# Refining a minibinder against ADP-ribosylation factor-like protein 3

The binder covers a surface of ADP-ribosylation factor-like protein 3 where largely hydrophobic strands lie between helices. One flank is rich in glutamates, the other offers mostly nonpolar side chains, and nearby loops expose backbone groups for hydrogen bonding.

Target sequence: MSIYVIDSADKKRFEETGLELSELIDEENLKGVPVLIFANKQDLATASPASEIAEGLNLHTYRDREWQIQACSAVSGEGVQDGMNWICNNIVNKKK

The starting design, an 89-residue minibinder, lays two helices across this surface.

Starting sequence: SKVYDEAQSLMMRLLVFLMHRLRRLRKRKSGDAAESIMNRIFTVHRIMKHLNKIKKENNLEYVLSDEEKKRVEYMLSLSEDEVYELFSQ

Folding the sequences together gives this model.
Amino acid sequence: MSIYVIDSADKKRFEETGLELSELIDEENLKGVPVLIFANKQDLATASPASEIAEGLNLHTYRDREWQIQACSAVSGEGVQDGMNWICNNIVNKKK
Amino acid sequence: SKVYDEAQSLMMRLLVFLMHRLRRLRKRKSGDAAESIMNRIFTVHRIMKHLNKIKKENNLEYVLSDEEKKRVEYMLSLSEDEVYELFSQ
């Protein structure tokens, strides 16, 4: 499984960050494993919606794996447990 | 469960990746890009602290190698000022 972290308000770097993600998951050499992307909301007023993040990172090109964008707050910890819950559920569902 | 240990291991790998990018950007004096990377480093470090807190609250044991466990514990022990200094060199 892979975990990645982005700043949800930094729209101008989404393409660059998407290239980083592709490099990171390729080096892990784990085909078909779920990818969780924590989208950190440092400023809720400027945070990008999940659909915009997915387009900017080219996530729809990952046809052979499950992926999830999890909104979170690194300051408060909100969303972190939800991201871990998604990972656990995805592991269980994949075994079926 | 070992899911939290695997997540911490992946967070450590992401930190190393970001550190290398930060060092290259700093040498080229790309201030905005370097600040963006540094903010993501802070974000990863804070998430690692939250994962560790959840793990401790559930009394889960480490399944990481001794070397990897030491590196994770070192990062978890740092304040944000210490993180800034470590990655700013």

All structures and binding effects described here are computed predictions, not experimental findings. Each design mutates the working design, meaning the best so far, and is compared with it. Residues belong to the binder unless labelled as the target's.

## Design 1

Due to R40M, T43H and V44H, the predicted interaction is severely undermined. In the starting design, R40 on helix 2 hydrogen-bonds to target Y4 and the target V5 backbone and forms a salt bridge with target E20, while T43 and V44 rest against target V5. Methionine cannot replace those polar links, and the histidines may crowd the strand, but the variant cannot be placed reliably. The starting design stays.

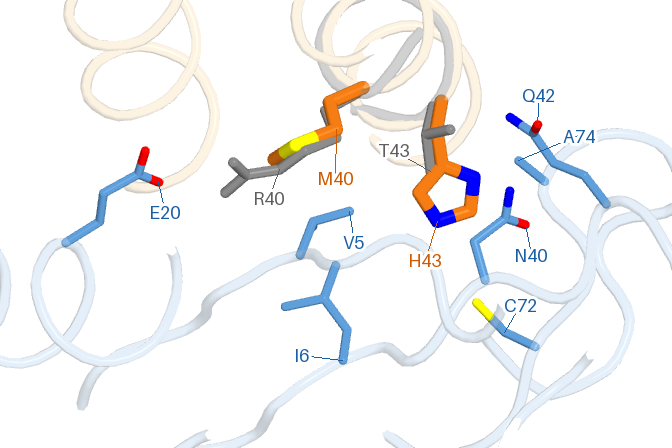
R40M and T43H, overlaid on the earlier pose near target V5, E20 and N40, with old side chains gray, new ones orange and target residues blue. In every panel, a dashed line is a polar contact in that particular model; a bond that most other predictions lack is treated as absent in the text.

## Design 2

If K2S is made, binding is likely to be better. Neither side chain at this loop position keeps steady contact with the target, so the contacts do not explain the gain. K2S enters the working design.

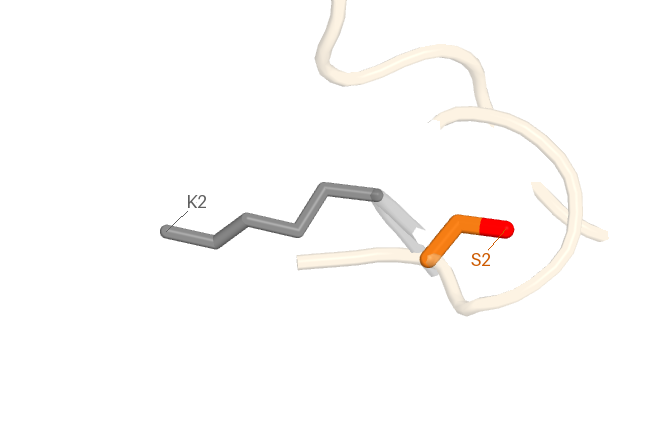
K2S, with no target residue close enough to draw.

## Design 3

In terms of binding, V44S with K55M presumably makes the binder superior to the working design. On helix 2, serine only grazes target V5, where valine sat snugly, and position 55 has no lasting contact before or after. M11 also loses target F38, leaving the improvement unexplained. Both mutations are kept.

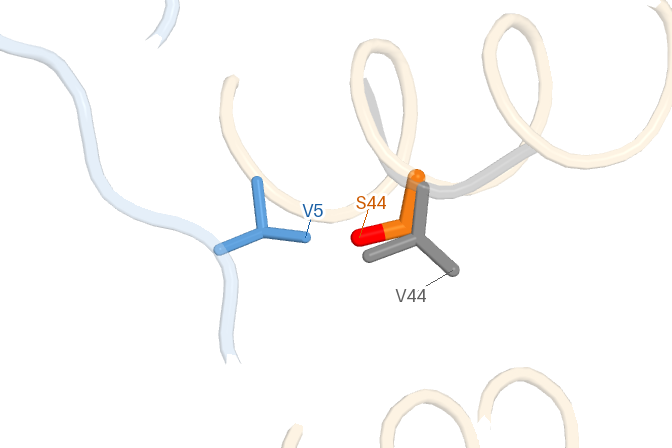
V44S beside target V5.

## Design 4

Due to L14I, R21M and R40I, the modelled interaction is greatly weakened. Nonpolar replacements erase both arginines' salt bridges to target E20, along with the hydrogen bonds of R40. The binder shifts, and position 14 moves from target Y4 and V5 to target I3. Lost charge pairing is a plausible cause, and the mutations are dropped.

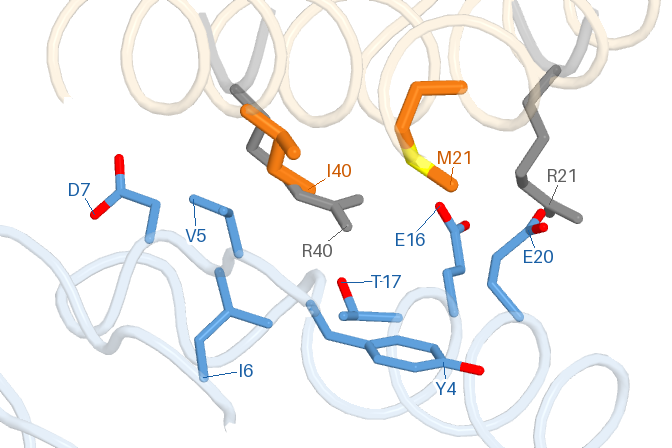
R40I and R21M near target Y4, V5 and E20.

## Design 5

If V3M, L10E and H50N are made, binding is expected to improve. On helix 1, the longer M3 trades target M84 for target M1 and I91 while retaining target I87 and C88. E10 covers the same first three target residues as leucine. N50 keeps a hydrogen bond to the target A74 backbone but loses one to target G77.

Elsewhere, Y4 gives up its bond to target Q81, while R13 gains bonds to target S2 and the target L24 backbone. E10, one turn away, may help orient R13, although no mutation can be credited alone. All three are carried forward.

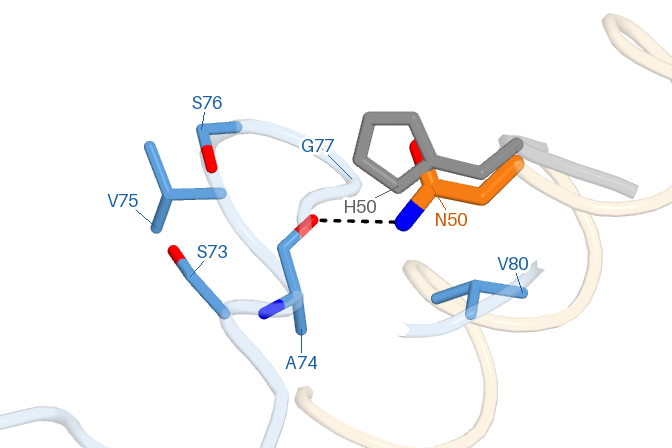
H50N beside target A74, G77 and V80.

## Design 6

E6L presumably leaves the binder on par with the working design in affinity. Either side chain on helix 1 merely brushes target M1, so the added hydrophobicity probably has little to bury against. E6 stays.

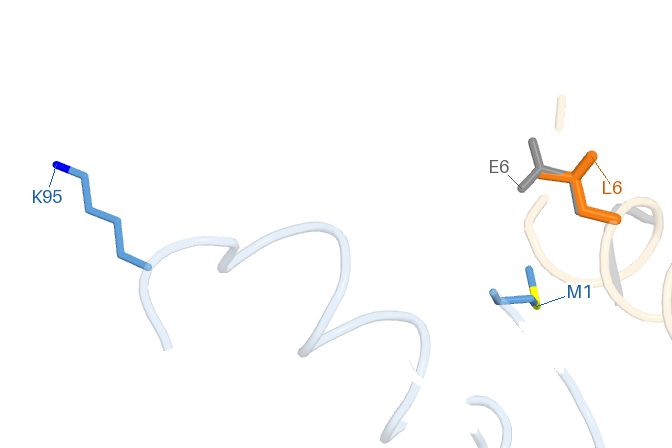
E6L near target M1 and K95.

## Design 7

With R21Y and I37T, the predicted strength of the interaction is about the same. Tyrosine replaces the salt bridge to target E20 with a bond to that residue's backbone and leans on target L24. T37 loses a marginal contact with target E20, and the binder shifts. New contacts may offset old ones, and neither mutation is kept.

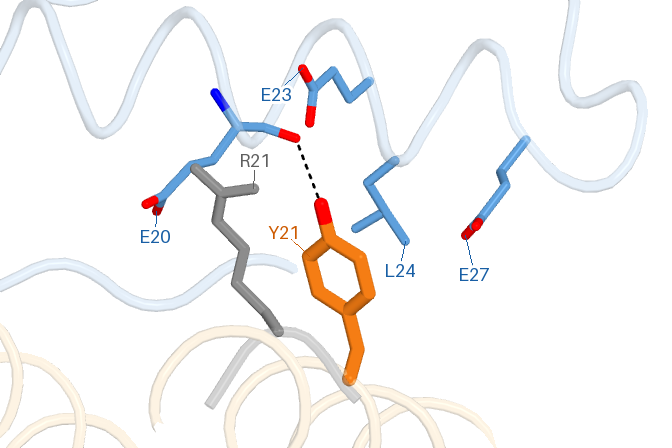
R21Y near target E20 and L24, with the old binder overlaid on the new pose.

## Design 8

If N50Q is made, binding is likely to be comparable. The longer amide reaches the backbone of target V75 as well as A74. An extra hydrogen bond may gain little where it displaces water, and N50 remains.

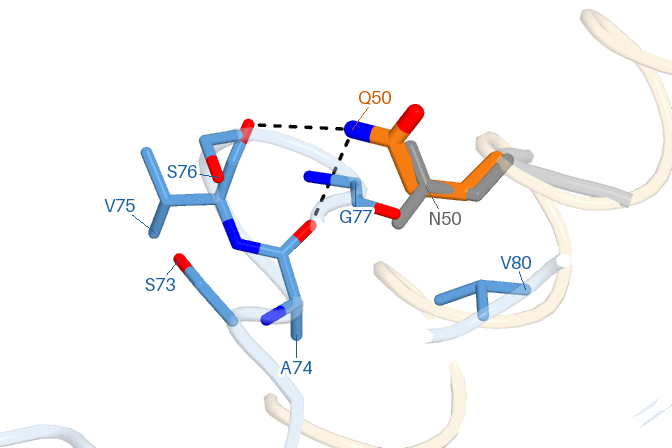
N50Q beside target A74, V75 and G77.

## Design 9

For binding, I54Y presumably makes the binder a match for the working design. Isoleucine on helix 2 touches target V80 and Q81, whereas tyrosine leaves the former and hydrogen-bonds to the latter. The trade appears even, so I54 stays.

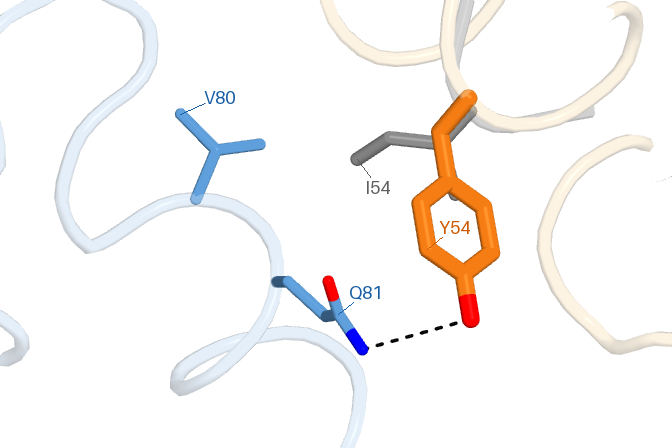
I54Y beside target V80 and Q81.

## Design 10

Due to A33T and R40L, the computed interaction is badly undermined, and no dependable placement emerges. A33 only skims target R13, whereas R40 ties the target strand to target E20. Leucine offers neither charge nor side-chain hydrogen bonds, making it the likelier cause. Both mutations are discarded.

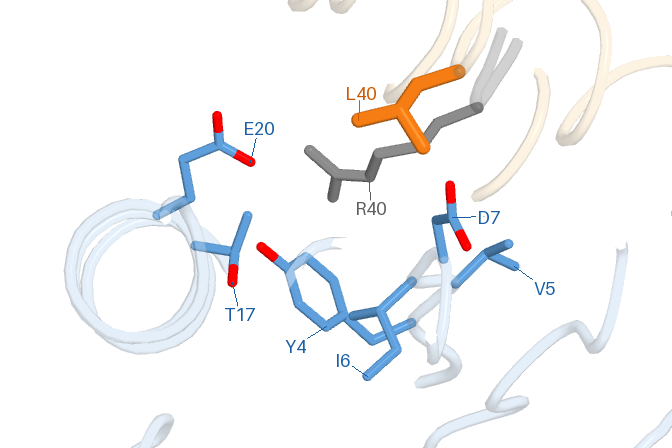
R40L, overlaid on the earlier pose near target Y4, V5 and E20.

## Design 11

If A33S is made, binding is expected to be similar. The new hydroxyl turns a glancing contact with target R13 into a hydrogen bond, perhaps too exposed to add much. The working design keeps alanine.

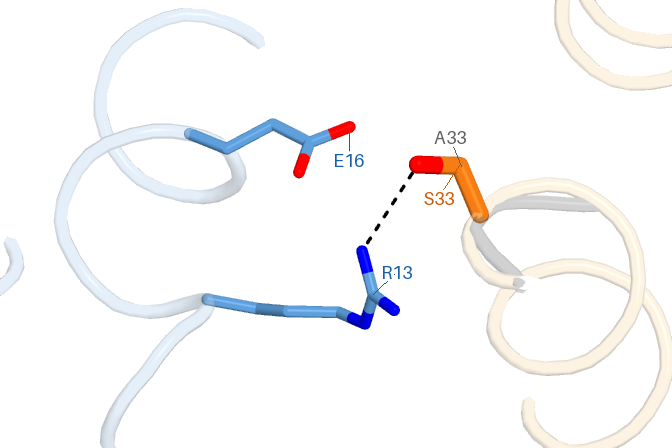
A33S near target R13 and E16.

## Design 12

In terms of binding, E6L, L14E and R21K presumably make the binder inferior to the working design. L14 lies against target Y4 and V5. Glutamate there bonds to the target V5 backbone, but probably pays for burying its charge. R13 also loses target S2 and L24. Since E6L alone is neutral and K21 still pairs with target E20, suspicion falls on L14E. None is retained.

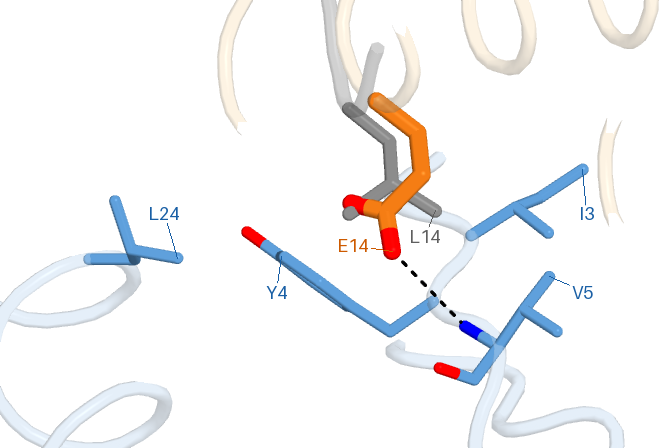
L14E beside target I3, Y4 and V5.

## Design 13

Due to E10S, R13A and S36P, the predicted interaction is weakened. S10 bonds to the target I3 backbone but no longer covers target M1 and S2. Alanine cannot make the bonds of R13 to target S2 and L24. Proline removes the bond from S36 to target D10 and may strain helix 2. Any of these losses could matter, and the set is dropped.

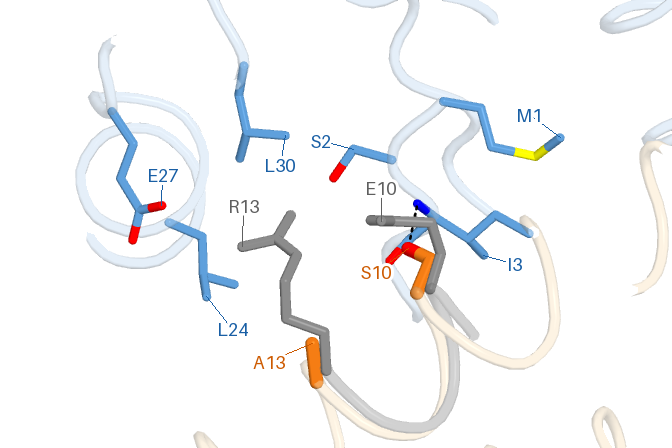
E10S and R13A near target S2, I3 and L24.

## Design 14

If E10A, F17I and S36Y are made, binding is likely to be poorer. A10 retains only target I3, and I17 retains only target L24, where phenylalanine also spans target E20 and E23. Y36 hydrogen-bonds to target T17 instead of target D10, and R13 loses target S2 and L24. Thinner coverage by helix 1 may be responsible. The working design stands.

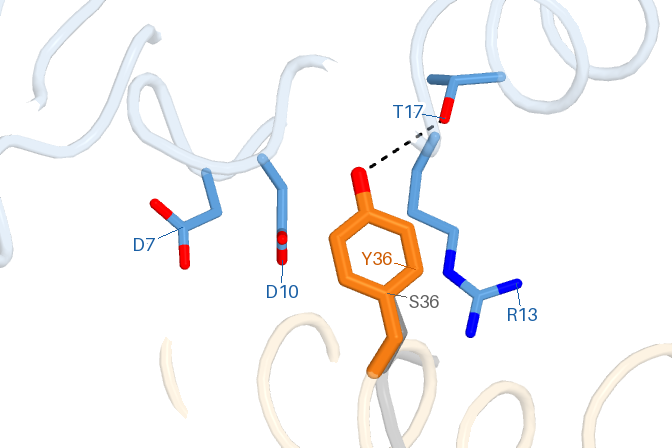
S36Y among target D10, R13 and T17.

## Design 15

F17H with I54T presumably makes the binder weaker than the working design. Histidine keeps target E20 and L24 but loses target E23, while threonine leaves target V80 and scarcely reaches target Q81. Both side chains are smaller and more polar, suggesting a loss of nonpolar burial. Neither is adopted.

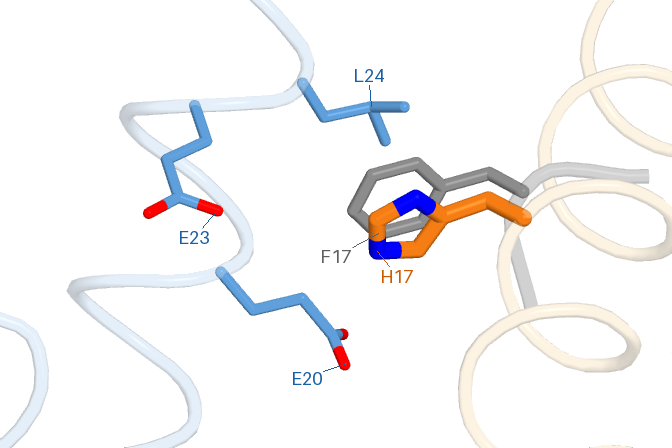
F17H beside target E20, E23 and L24.

## Design 16

With R46L, the modelled interaction is essentially undisturbed. Leucine preserves the contact with target A74 and adds target V75. This arginine has no salt bridge to the target, which may explain why its charge is dispensable. Without a gain, R46 stays.

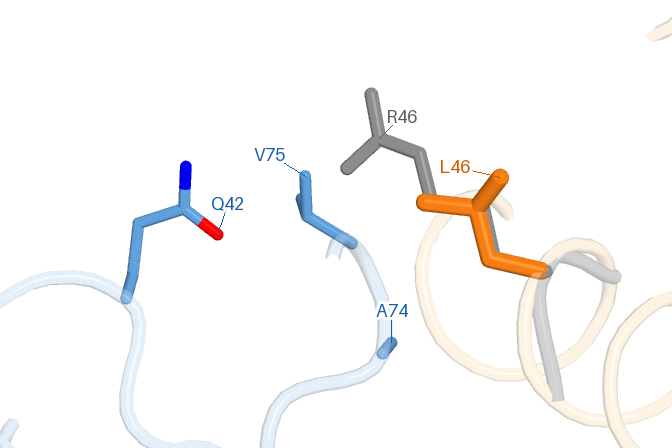
R46L near target A74 and V75.

## Design 17

If M3E and A33P are made, binding is likely to be far poorer. The variant has no trustworthy bound structure. Glutamate would put a charge where methionine nestles among target M1, I87, C88 and I91, and proline could distort helix 2 near target R13. The effects cannot be separated, and both mutations are rejected.

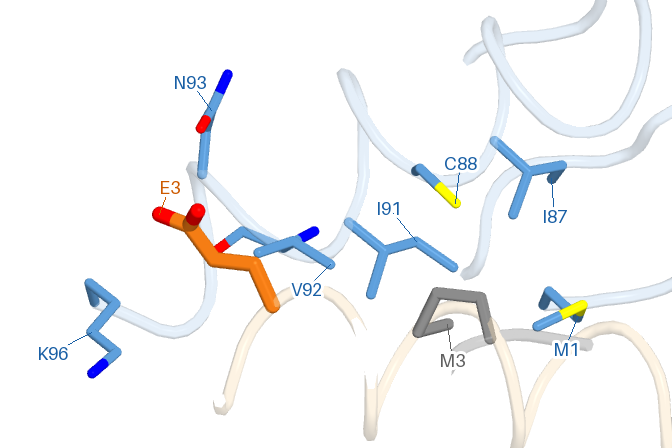
M3E, overlaid on the earlier pose near target M1, I87, C88 and I91.

## Design 18

In terms of binding, E10M and R40I presumably make the binder far inferior to the working design. I40 loses all steady target contact, and the binder shifts, carrying position 10 from the start of the target chain to target V5, F38, C72 and V80. This new hydrophobic contact apparently cannot compensate for the lost arginine network. Neither mutation is kept.

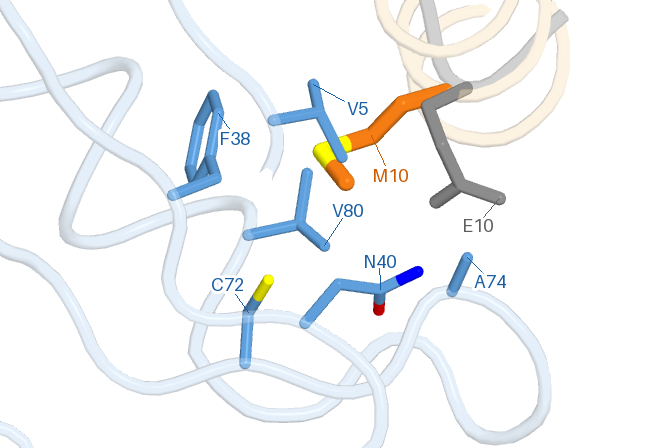
E10M near target V5, F38, C72 and V80, with the old binder overlaid on the new pose.

## Design 19

Due to M3L, F17K and I37V, the predicted interaction is undermined. L3 loses target I87, K17 holds only target L24, and V37 no longer reaches target E20. R13 again loses target S2 and L24. Reduced packing along helix 1 is a reasonable explanation, and the working design is unchanged.

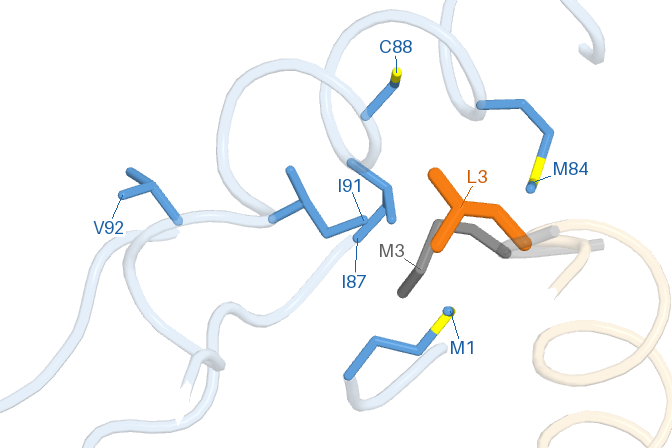
M3L among target M1, I87, C88 and I91.

## The final design

The best overall is design 5, which carries K2S, V3M, L10E, V44S, H50N and K55M. It is predicted to bind far better than the starting design, and its interface is modelled with confidence.

Final sequence: SSMYDEAQSEMMRLLVFLMHRLRRLRKRKSGDAAESIMNRIFTSHRIMKNLNKIMKENNLEYVLSDEEKKRVEYMLSLSEDEVYELFSQ

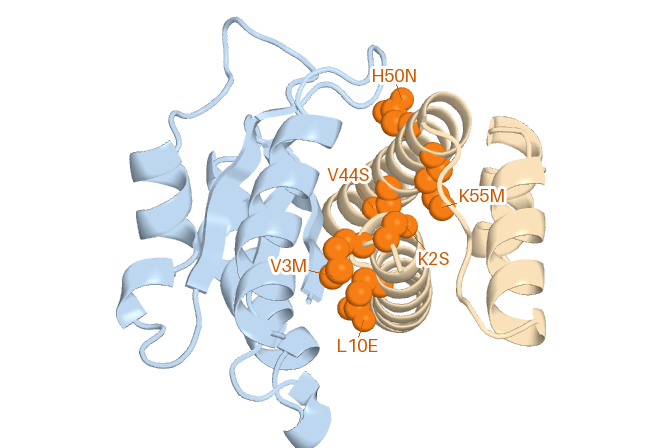
The final complex, with the target pale blue, the binder pale orange and side chains that differ from the start as orange spheres.

## What this target wants from a binder

The predictions favor arginine at position 40, linking target Y4, V5 and E20. Every design that replaces it with a nonpolar residue fares far worse, although each also carries other mutations.

Around that arginine, they favor hydrophobic coverage: methionine at position 3 against target I87, C88 and I91, leucine at 14 on the strand, and phenylalanine at 17 across the glutamate-rich helix. M11, I47 and L51 add nonpolar contacts but are untested. Polar support comes from R13, possibly aided by E10, from S36 at target D10, and from an amide at position 50 facing the target's loop backbone.

Positions 6, 21, 33, 46 and 54 each tolerate at least one substitution, but an extra peripheral contact brings no clear predicted gain. The combined mutations suggest avoiding charge at positions 3, 14 and 17, smaller side chains that uncover the target along helix 1, and proline within helix 2.